The site posed a problem of mixed chemistry. The target, an Actinomycetes protein of the polyketide cyclase/dehydrase and lipid transport family, presented greasy helical side chains alongside strands and loops bearing aromatic and polar groups. A binder had to cover the former without burying the latter unpartnered.

Target sequence: MSQTPEPVDRGTHVIARRIRVEASAEELYTIIANPHRHHELDGSGTVRTSAIGPRELRLGDRFRVDMRKYSIPYALTMVTTAAEPHRVVEWRHPGGHRWRWELQPEDAATVVTESYDYTGQPAPMRRLLELVGAHRDNGKGIAASLQRVHDRFART

Starting design, an 86-residue minibinder: HKLSEEQKKEILKLMKKLLKMSPTERAELLLEFLEKNKHSSDQKTIKVLLNAFFFFYFTNNIDDDDVDSILNILFSSDDDFHFYAY

Co-folded model of the target and the binder:
């Protein structure tokens, strides 16, 4: 049983980590594929409890999440780019990057991988994001979110 | 205290111009700006300008009525702003 999320190689412009979670893939998918429950997973501290969208994402679904940073409210509309029940959910952020969750059953538990993927952004934009450290900050957010999911289902 | 009203107006004009450009053109312009200013003594103002750009770029939403208040909040912040997408 992993205590902390570990790095996973998913390509040059992908930051990914994984952790073993003591829950079934079906149960985890119920949370991850439901934008109204994303605040339960958020390790960044910016996601609010309000969302507009379906309670189980399917390919092509749009959903809106209310956010707050520096006391500035804003909203993001995402587009679902993959939804494979109990296995994968992925969405594209308005900025062009993608967030992906992968669920691999392992006995009664699940290996959960979360990825930040900026491969599809233009090369100058990828360089700019790397220069300002956005990829490292998103990696910290991934680690915090995975730790939160792991701890939620951890035994005493 | 750090920026005049004239400077804020110039930043707003730049932001509106940048948001009408393609993503590639925006990034190239900003990379060139950073290269030209890499030795500037005012690195805090440069960082705040970048944070403002990324905030407006990722939210894809500029309301002229809100821009001054948003810029004032961003310019009064003394932390590293990195846009997190959850």
């Amino acid at each position: 049983m992993s205590q902390t999320p570990e790095p996973v190689d998913r390509g040059t412009h992908v930051i990914a980590r994984r952790i073993r979670v003591e829950a079934s893939a079906e149960e985890l998918y119920t949370i991850i594929a439901n934008p109204h429950r994303h605040h339960e997973l958020d390790g960044s501290g910016t996601v609010r409890t309000s969302a507009i969208g379906p309670r189980e994402l399917r390919l092509g679904d749009r959903f809106r999440v209310d956010m707050r940073k520096y006391s500035i409210p804003y909203a993001l509309t995402m587009v679902t780019t993959a939804a494979e029940p109990h296995r994968v959910v992925e969405w594209r952020h308005p900025g062009g990057h993608r967030w992906r969750w992968e669920l691999q059953p392992e006995d009664a538990a699940t290996v959960v991988t979360e990825s930040y993927d900026y491969t599809g952004q233009p090369a100058p934009m990828r360089r700019l994001l790397e220069l300002v450290g956005a990829h490292r900050d998103n990696g910290k957010g991934i680690a915090a979110s995975l730790q939160r999911v792991h701890d939620r289902f951890a035994r005493t | 205290h750090k920026l005049s009203e004239e400077q804020k107006k110039e930043i707003l004009k730049l932001m509106k111009k940048l948001l009408k450009m393609s993503p590639t053109e925006r990034a190239e312009l900003l990379l060139e700006f950073l290269e030209k200013n890499k030795h500037s003594s005012d690195q805090k103002t440069i960082k705040v300008l970048l944070n403002a750009f990324f905030f407006f770029y990722f939210t894809n939403n500029i309301d002229d009525d809100d821009v001054d208040s948003i810029l004032n909040i961003l310019f009064s912040s003394d932390d590293d702003f990195h846009f997190y997408a959850y």

All structures and outcomes here came from calculation, and none from experiment.

The binder's second and third helices lay against the target helix carrying P124, M125, L128 and V132. Its fourth helix met target Y70 and I72, and its tail ended in Y86, hydrogen-bonded to target H38. Each variant was built on the best design so far, the incumbent, and compared with it.

## Variant 1

F53->L came out behind in the prediction. The phenylalanine, in the third helix, had rested on target L128. The leucine variant could not be placed reliably, so any need for the larger ring remained an inference.

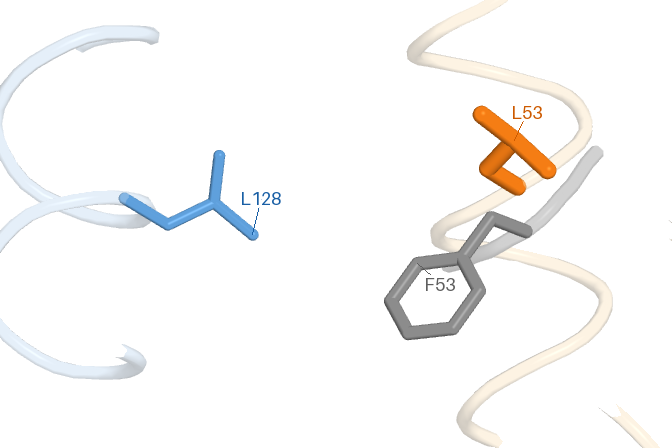
F53->L beside target L128, with the old side chain gray, the new one orange and the target blue. These views use one predicted model apiece and draw its polar contacts as dashes; a bond that most other predictions lack is treated as absent in the text.

## Variant 2

F58->Y was favored by the calculation and became the incumbent. This third-helix ring kept target H93 and G95 but left H97 and L129, while binder Y84 gained target A134. A hydroxyl may suit these polar surroundings, but it formed no identified hydrogen bond, and the contacts did not explain the gain.

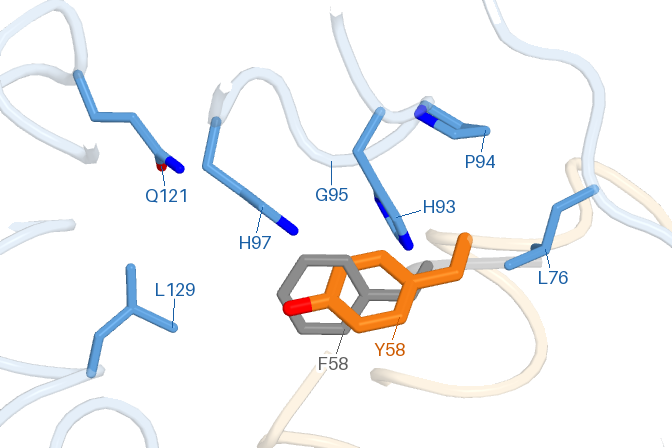
F58->Y among target H93, G95, H97 and L129.

## Variant 3

Predicted affinity was lower for L31->I/Y57->Q/F83->T. In the second helix, isoleucine kept leucine's contacts with target P124, R127 and L128. Glutamine lost the hydrogen bond from binder Y57 to the target's G95 backbone. In the tail, threonine met target D137, whereas phenylalanine had covered K69, Y70, I72 and Y74. The pose shifted. Losing aromatic surface plausibly hurt, but the replacements were not separated.

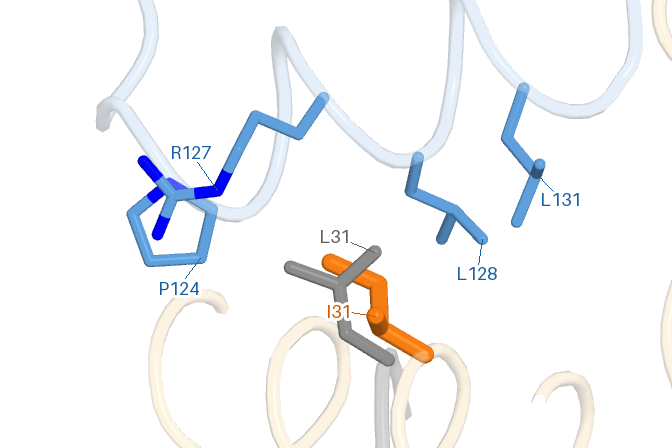
L31->I near target P124, R127, L128 and L131.

## Variant 4

A52->I was strongly disfavored by the calculation. The alanine had no persistent target contact, and the variant yielded no trustworthy pose. A bulky, branched side chain may have disturbed the packing of the binder's own third helix.

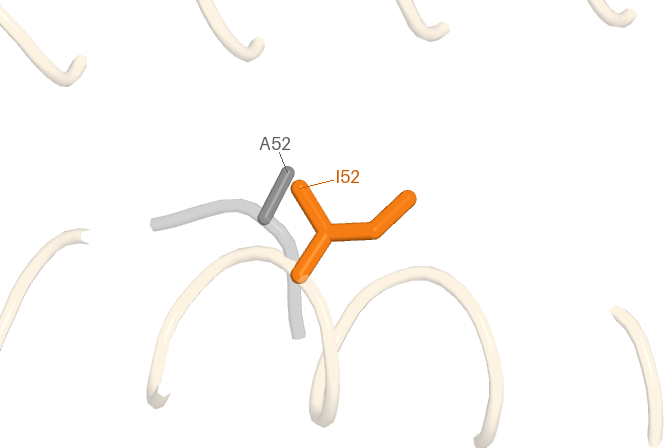
A52->I, with no target residue near enough to draw.

## Variant 5

L50->T was expected to reduce affinity. Both side chains touched target V132, but the pose moved, parting binder F55 from target Y74 and binder Y58 from target G95. Threonine, shorter and partly polar, was probably a poorer partner for valine.

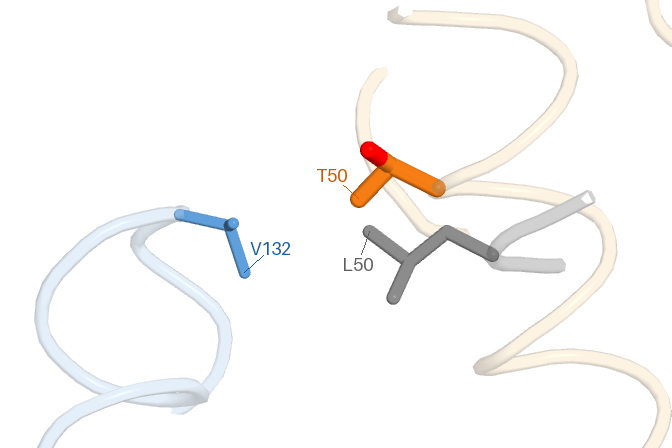
L50->T next to target V132.

## Variant 6

L31->I, now alone, came out behind in the prediction. Isoleucine retained target P124, R127 and L128 and added L131. In the tail, however, binder H82 lost its hydrogen bond to target D137, and binder F83 and Y84 lost packing. The cost may have arisen far from the replacement.

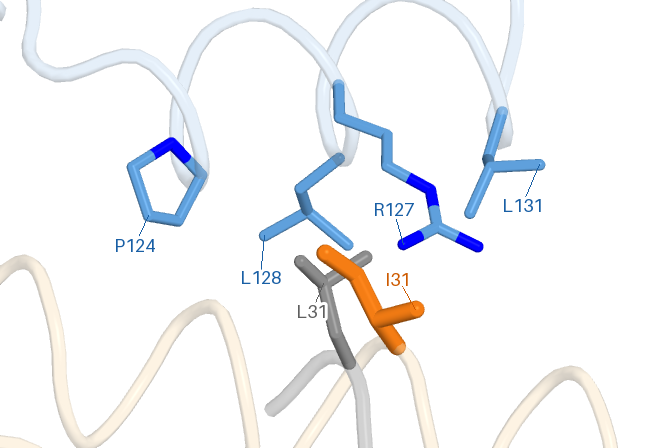
L31->I against target P124, R127, L128 and L131.

## Variant 7

With T24->Y, predicted affinity was much lower. Both residues, in the second helix, touched target P124. The ring may have been too large there, but the contacts offered no explanation.

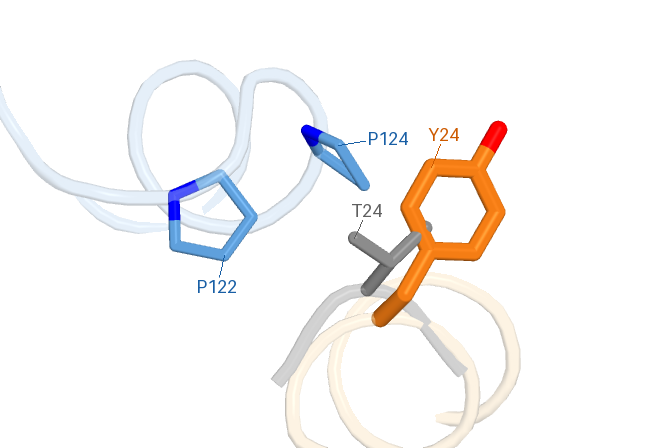
T24->Y near target P122 and P124.

## Variant 8

The calculation disfavored L71->D/H82->S/Y84->G. Serine lost histidine's hydrogen bond to target D137, and glycine gave up tyrosine's packing on target V132 and A134. The pose shifted, and binder I70 and I73 left target I72. Position 71 made no lasting target contact either way, so a charge there might have unsettled the fourth helix, though this was not tested alone.

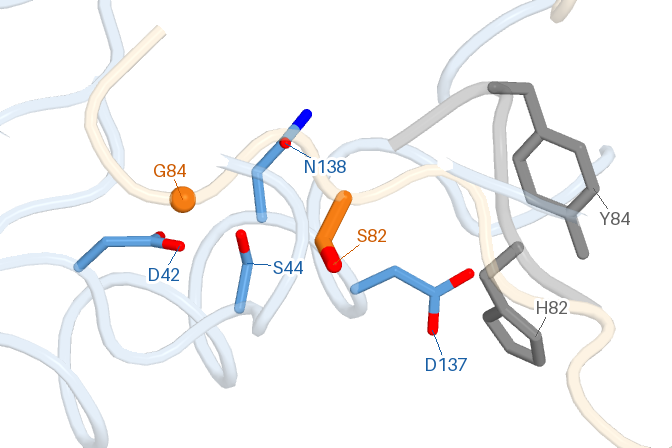
Y84->G and H82->S near target D42, S44, D137 and N138, with the old binder laid onto the new pose.

## Variant 9

R26->Q/L31->I/F55->H came out far ahead in the prediction and became the incumbent. Glutamine, in the second helix, only grazed target M125, which arginine had lain against. Isoleucine covered target L128 and L131, leaving P124 and R127. Histidine, in the third helix, kept target Y74 but released I72, and binder N51 gained a hydrogen bond to target Y70.

Removing a positive charge beside a greasy helix may have helped, as may a smaller, more polar ring beside Y74. Since L31->I alone had been disfavored, the gain presumably came from the other replacements or from the combination.

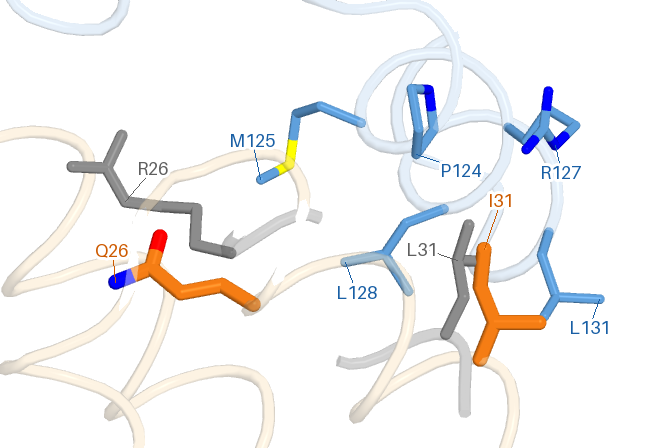
L31->I and R26->Q along target P124, M125, R127, L128 and L131.

## Variant 10

N51->K left predicted affinity about unchanged, and the incumbent stayed. Lysine still lay against target Y70 but lacked asparagine's hydrogen bond. Either that bond was worth little, or new packing on target V132 and L129 compensated.

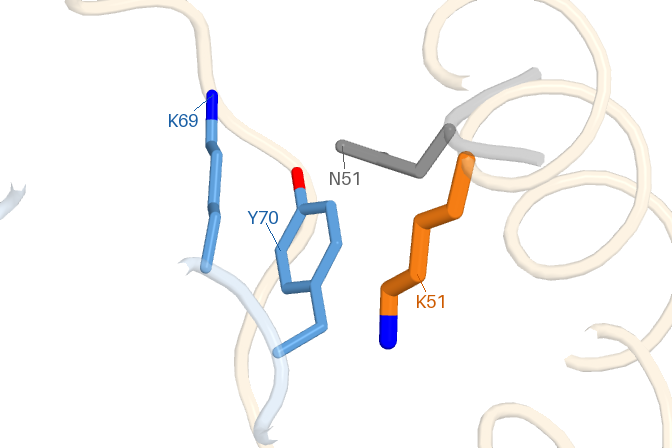
N51->K beside target K69 and Y70.

## Variant 11

The calculation neither favored nor disfavored Y84->G. Tyrosine had hydrogen-bonded to the target's S44 backbone and touched S44, D137 and N138. Glycine preserved only the bond from its own backbone to target K69, suggesting that the ring added little on this polar patch.

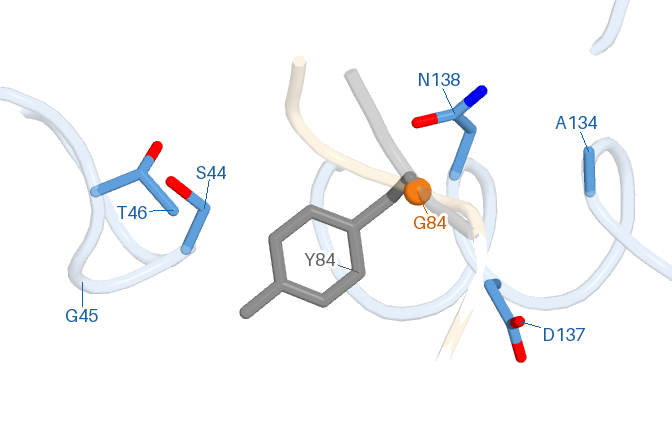
Y84->G near target S44, D137 and N138.

## Variant 12

H82->S came out roughly level in the prediction. Histidine's packing on target K69 and Y70 disappeared, but the backbone hydrogen bond to Y70 survived and another formed to K69. Here too, the tail's main chain seemed to matter more than its side chain.

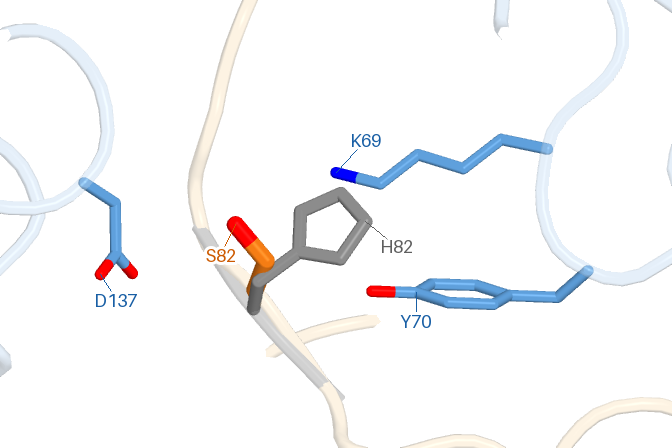
H82->S near target K69, Y70 and D137.

## Variant 13

Y58->L was expected to have little effect on affinity. Leucine held target H93 but not G95 or H97, while binder F54 gained target V132. Tyrosine had earlier been preferred to phenylalanine, yet an aromatic ring was apparently not required in this incumbent.

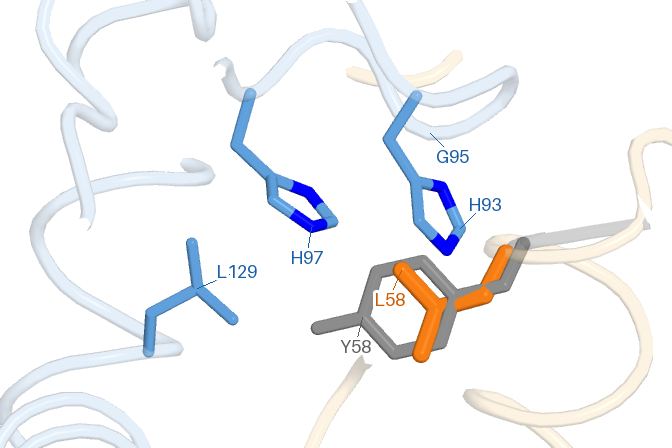
Y58->L among target H93, G95, H97 and L129.

## Variant 14

Predicted affinity was lower after T59->V. Both side chains touched target Y74 from the end of the third helix, and binder H82 lost target K69. Valine has nearly threonine's shape, which pointed to a role for the hydroxyl, though no hydrogen bond to the target accounted for it.

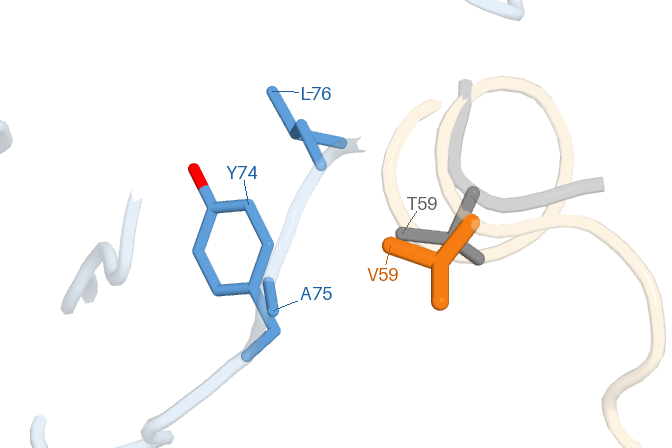
T59->V beside target Y74, A75 and L76.

## Variant 15

N51->K/H82->S/A85->M made no appreciable difference to predicted affinity. Lysine again lost the hydrogen bond to target Y70, while serine bonded to target K69 and Y70. Alanine's backbone had bonded to target H97, W99 and N138, which methionine merely brushed. New contacts, including binder F54 on target V132, may have offset that loss.

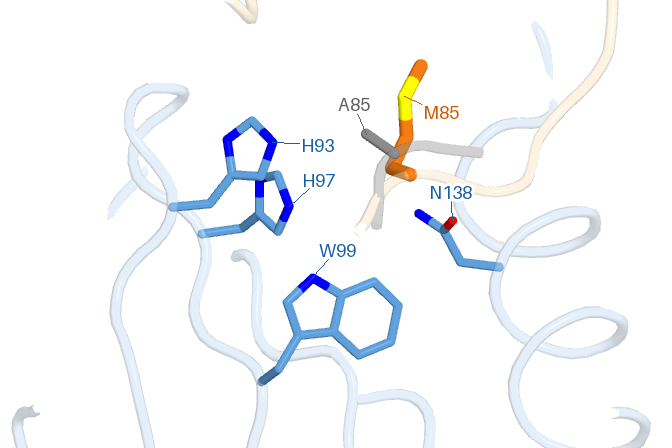
A85->M near target H93, H97, W99 and N138.

## Variant 16

I31->M/H55->E/A85->R came out far behind in the prediction. Methionine traded target L131 for P124 and R127. Glutamate hydrogen-bonded to target Y74 in place of ring packing, and arginine lay on target W99 without alanine's backbone bonds. Binder Y57 also lost target G95 and Q121. Burying new charges could have been costly, but no single replacement could be blamed.

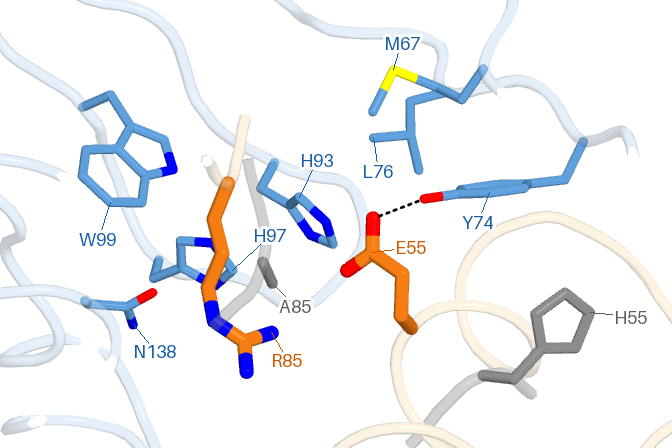
A85->R and H55->E among target Y74, H93, H97, W99 and N138.

## Variant 17

The calculation disfavored I31->Y. Tyrosine touched target L131 but no longer L128, and binder Y57 lost its hydrogen bond to the target's G95 backbone. The ring probably fitted between these leucines less well than an aliphatic chain.

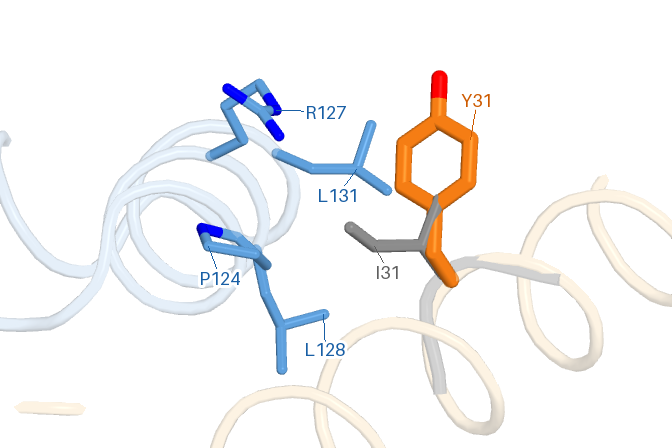
I31->Y near target L128 and L131.

## Variant 18

L34->D/F53->L/F54->V was expected to reduce affinity sharply. Aspartate put a charge against target L131, where leucine had been. The phenylalanines had covered target M125, L128 and L129, and neither smaller replacement held a stable contact. The pose shifted, and binder Y57 lost its hydrogen bonds. Stripping the hydrophobic face was the likely cause, though individual shares were unknown.

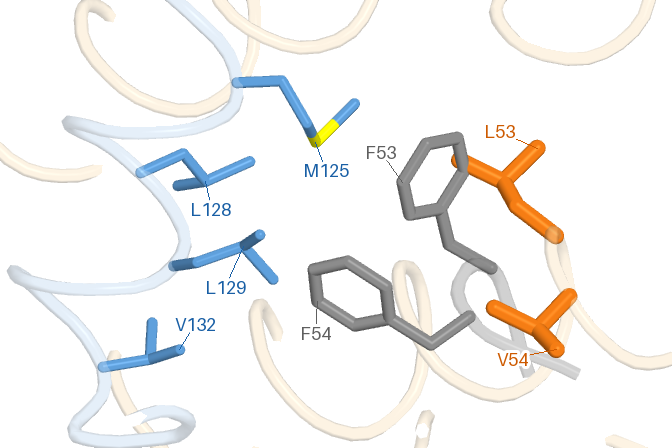
F54->V and F53->L facing target M125, L128, L129 and V132.

## The final design

Variant 9 remained the best overall. It carried R26->Q/L31->I/F55->H/F58->Y and came out far ahead of the start in the prediction, with a confidently modelled interface.

Final sequence: HKLSEEQKKEILKLMKKLLKMSPTEQAELLIEFLEKNKHSSDQKTIKVLLNAFFHFYYTNNIDDDDVDSILNILFSSDDDFHFYAY

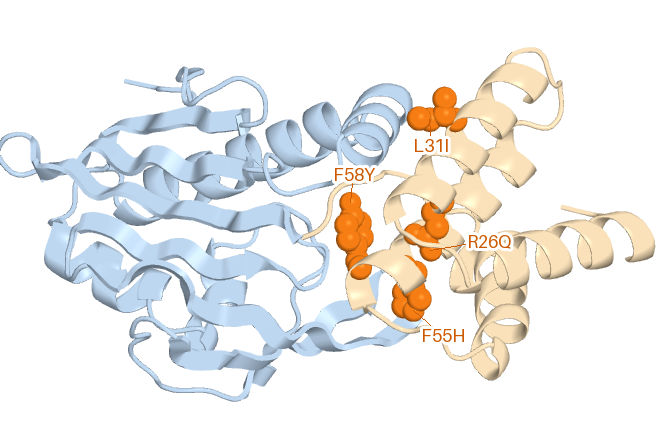
The final complex, with the target pale blue, the binder pale orange and the side chains that differ from the start as orange spheres.

The predictions favored a continuous nonpolar face against the target helix from P124 to V132. Binder A27, L30, I31, L34 and L50 supplied aliphatic surface, and F53 and F54 supplied rings. Isoleucine at 31 was favored only together with Q26 and H55.

Around that face, the favored chemistry was more polar. Binder H55 and T59 met target Y74, and binder Y57 hydrogen-bonded to target G95 and Q121, bonds lost in several disfavored variants. Position 58 accepted tyrosine or leucine against target H93. Binder I70, I73 and L74 covered target I72, and binder Y86 bonded to target H38, though none of these was varied. Side chains at binder positions 51, 82 and 84 appeared dispensable or exchangeable in the final design.

The calculations argued against added bulk at binder positions 24 and 52, tyrosine at 31, threonine at 50, leucine at 53 and valine at 59. Less certainly, since they were tried only in combination, they also disfavored new charges at 34, 55, 71 and 85.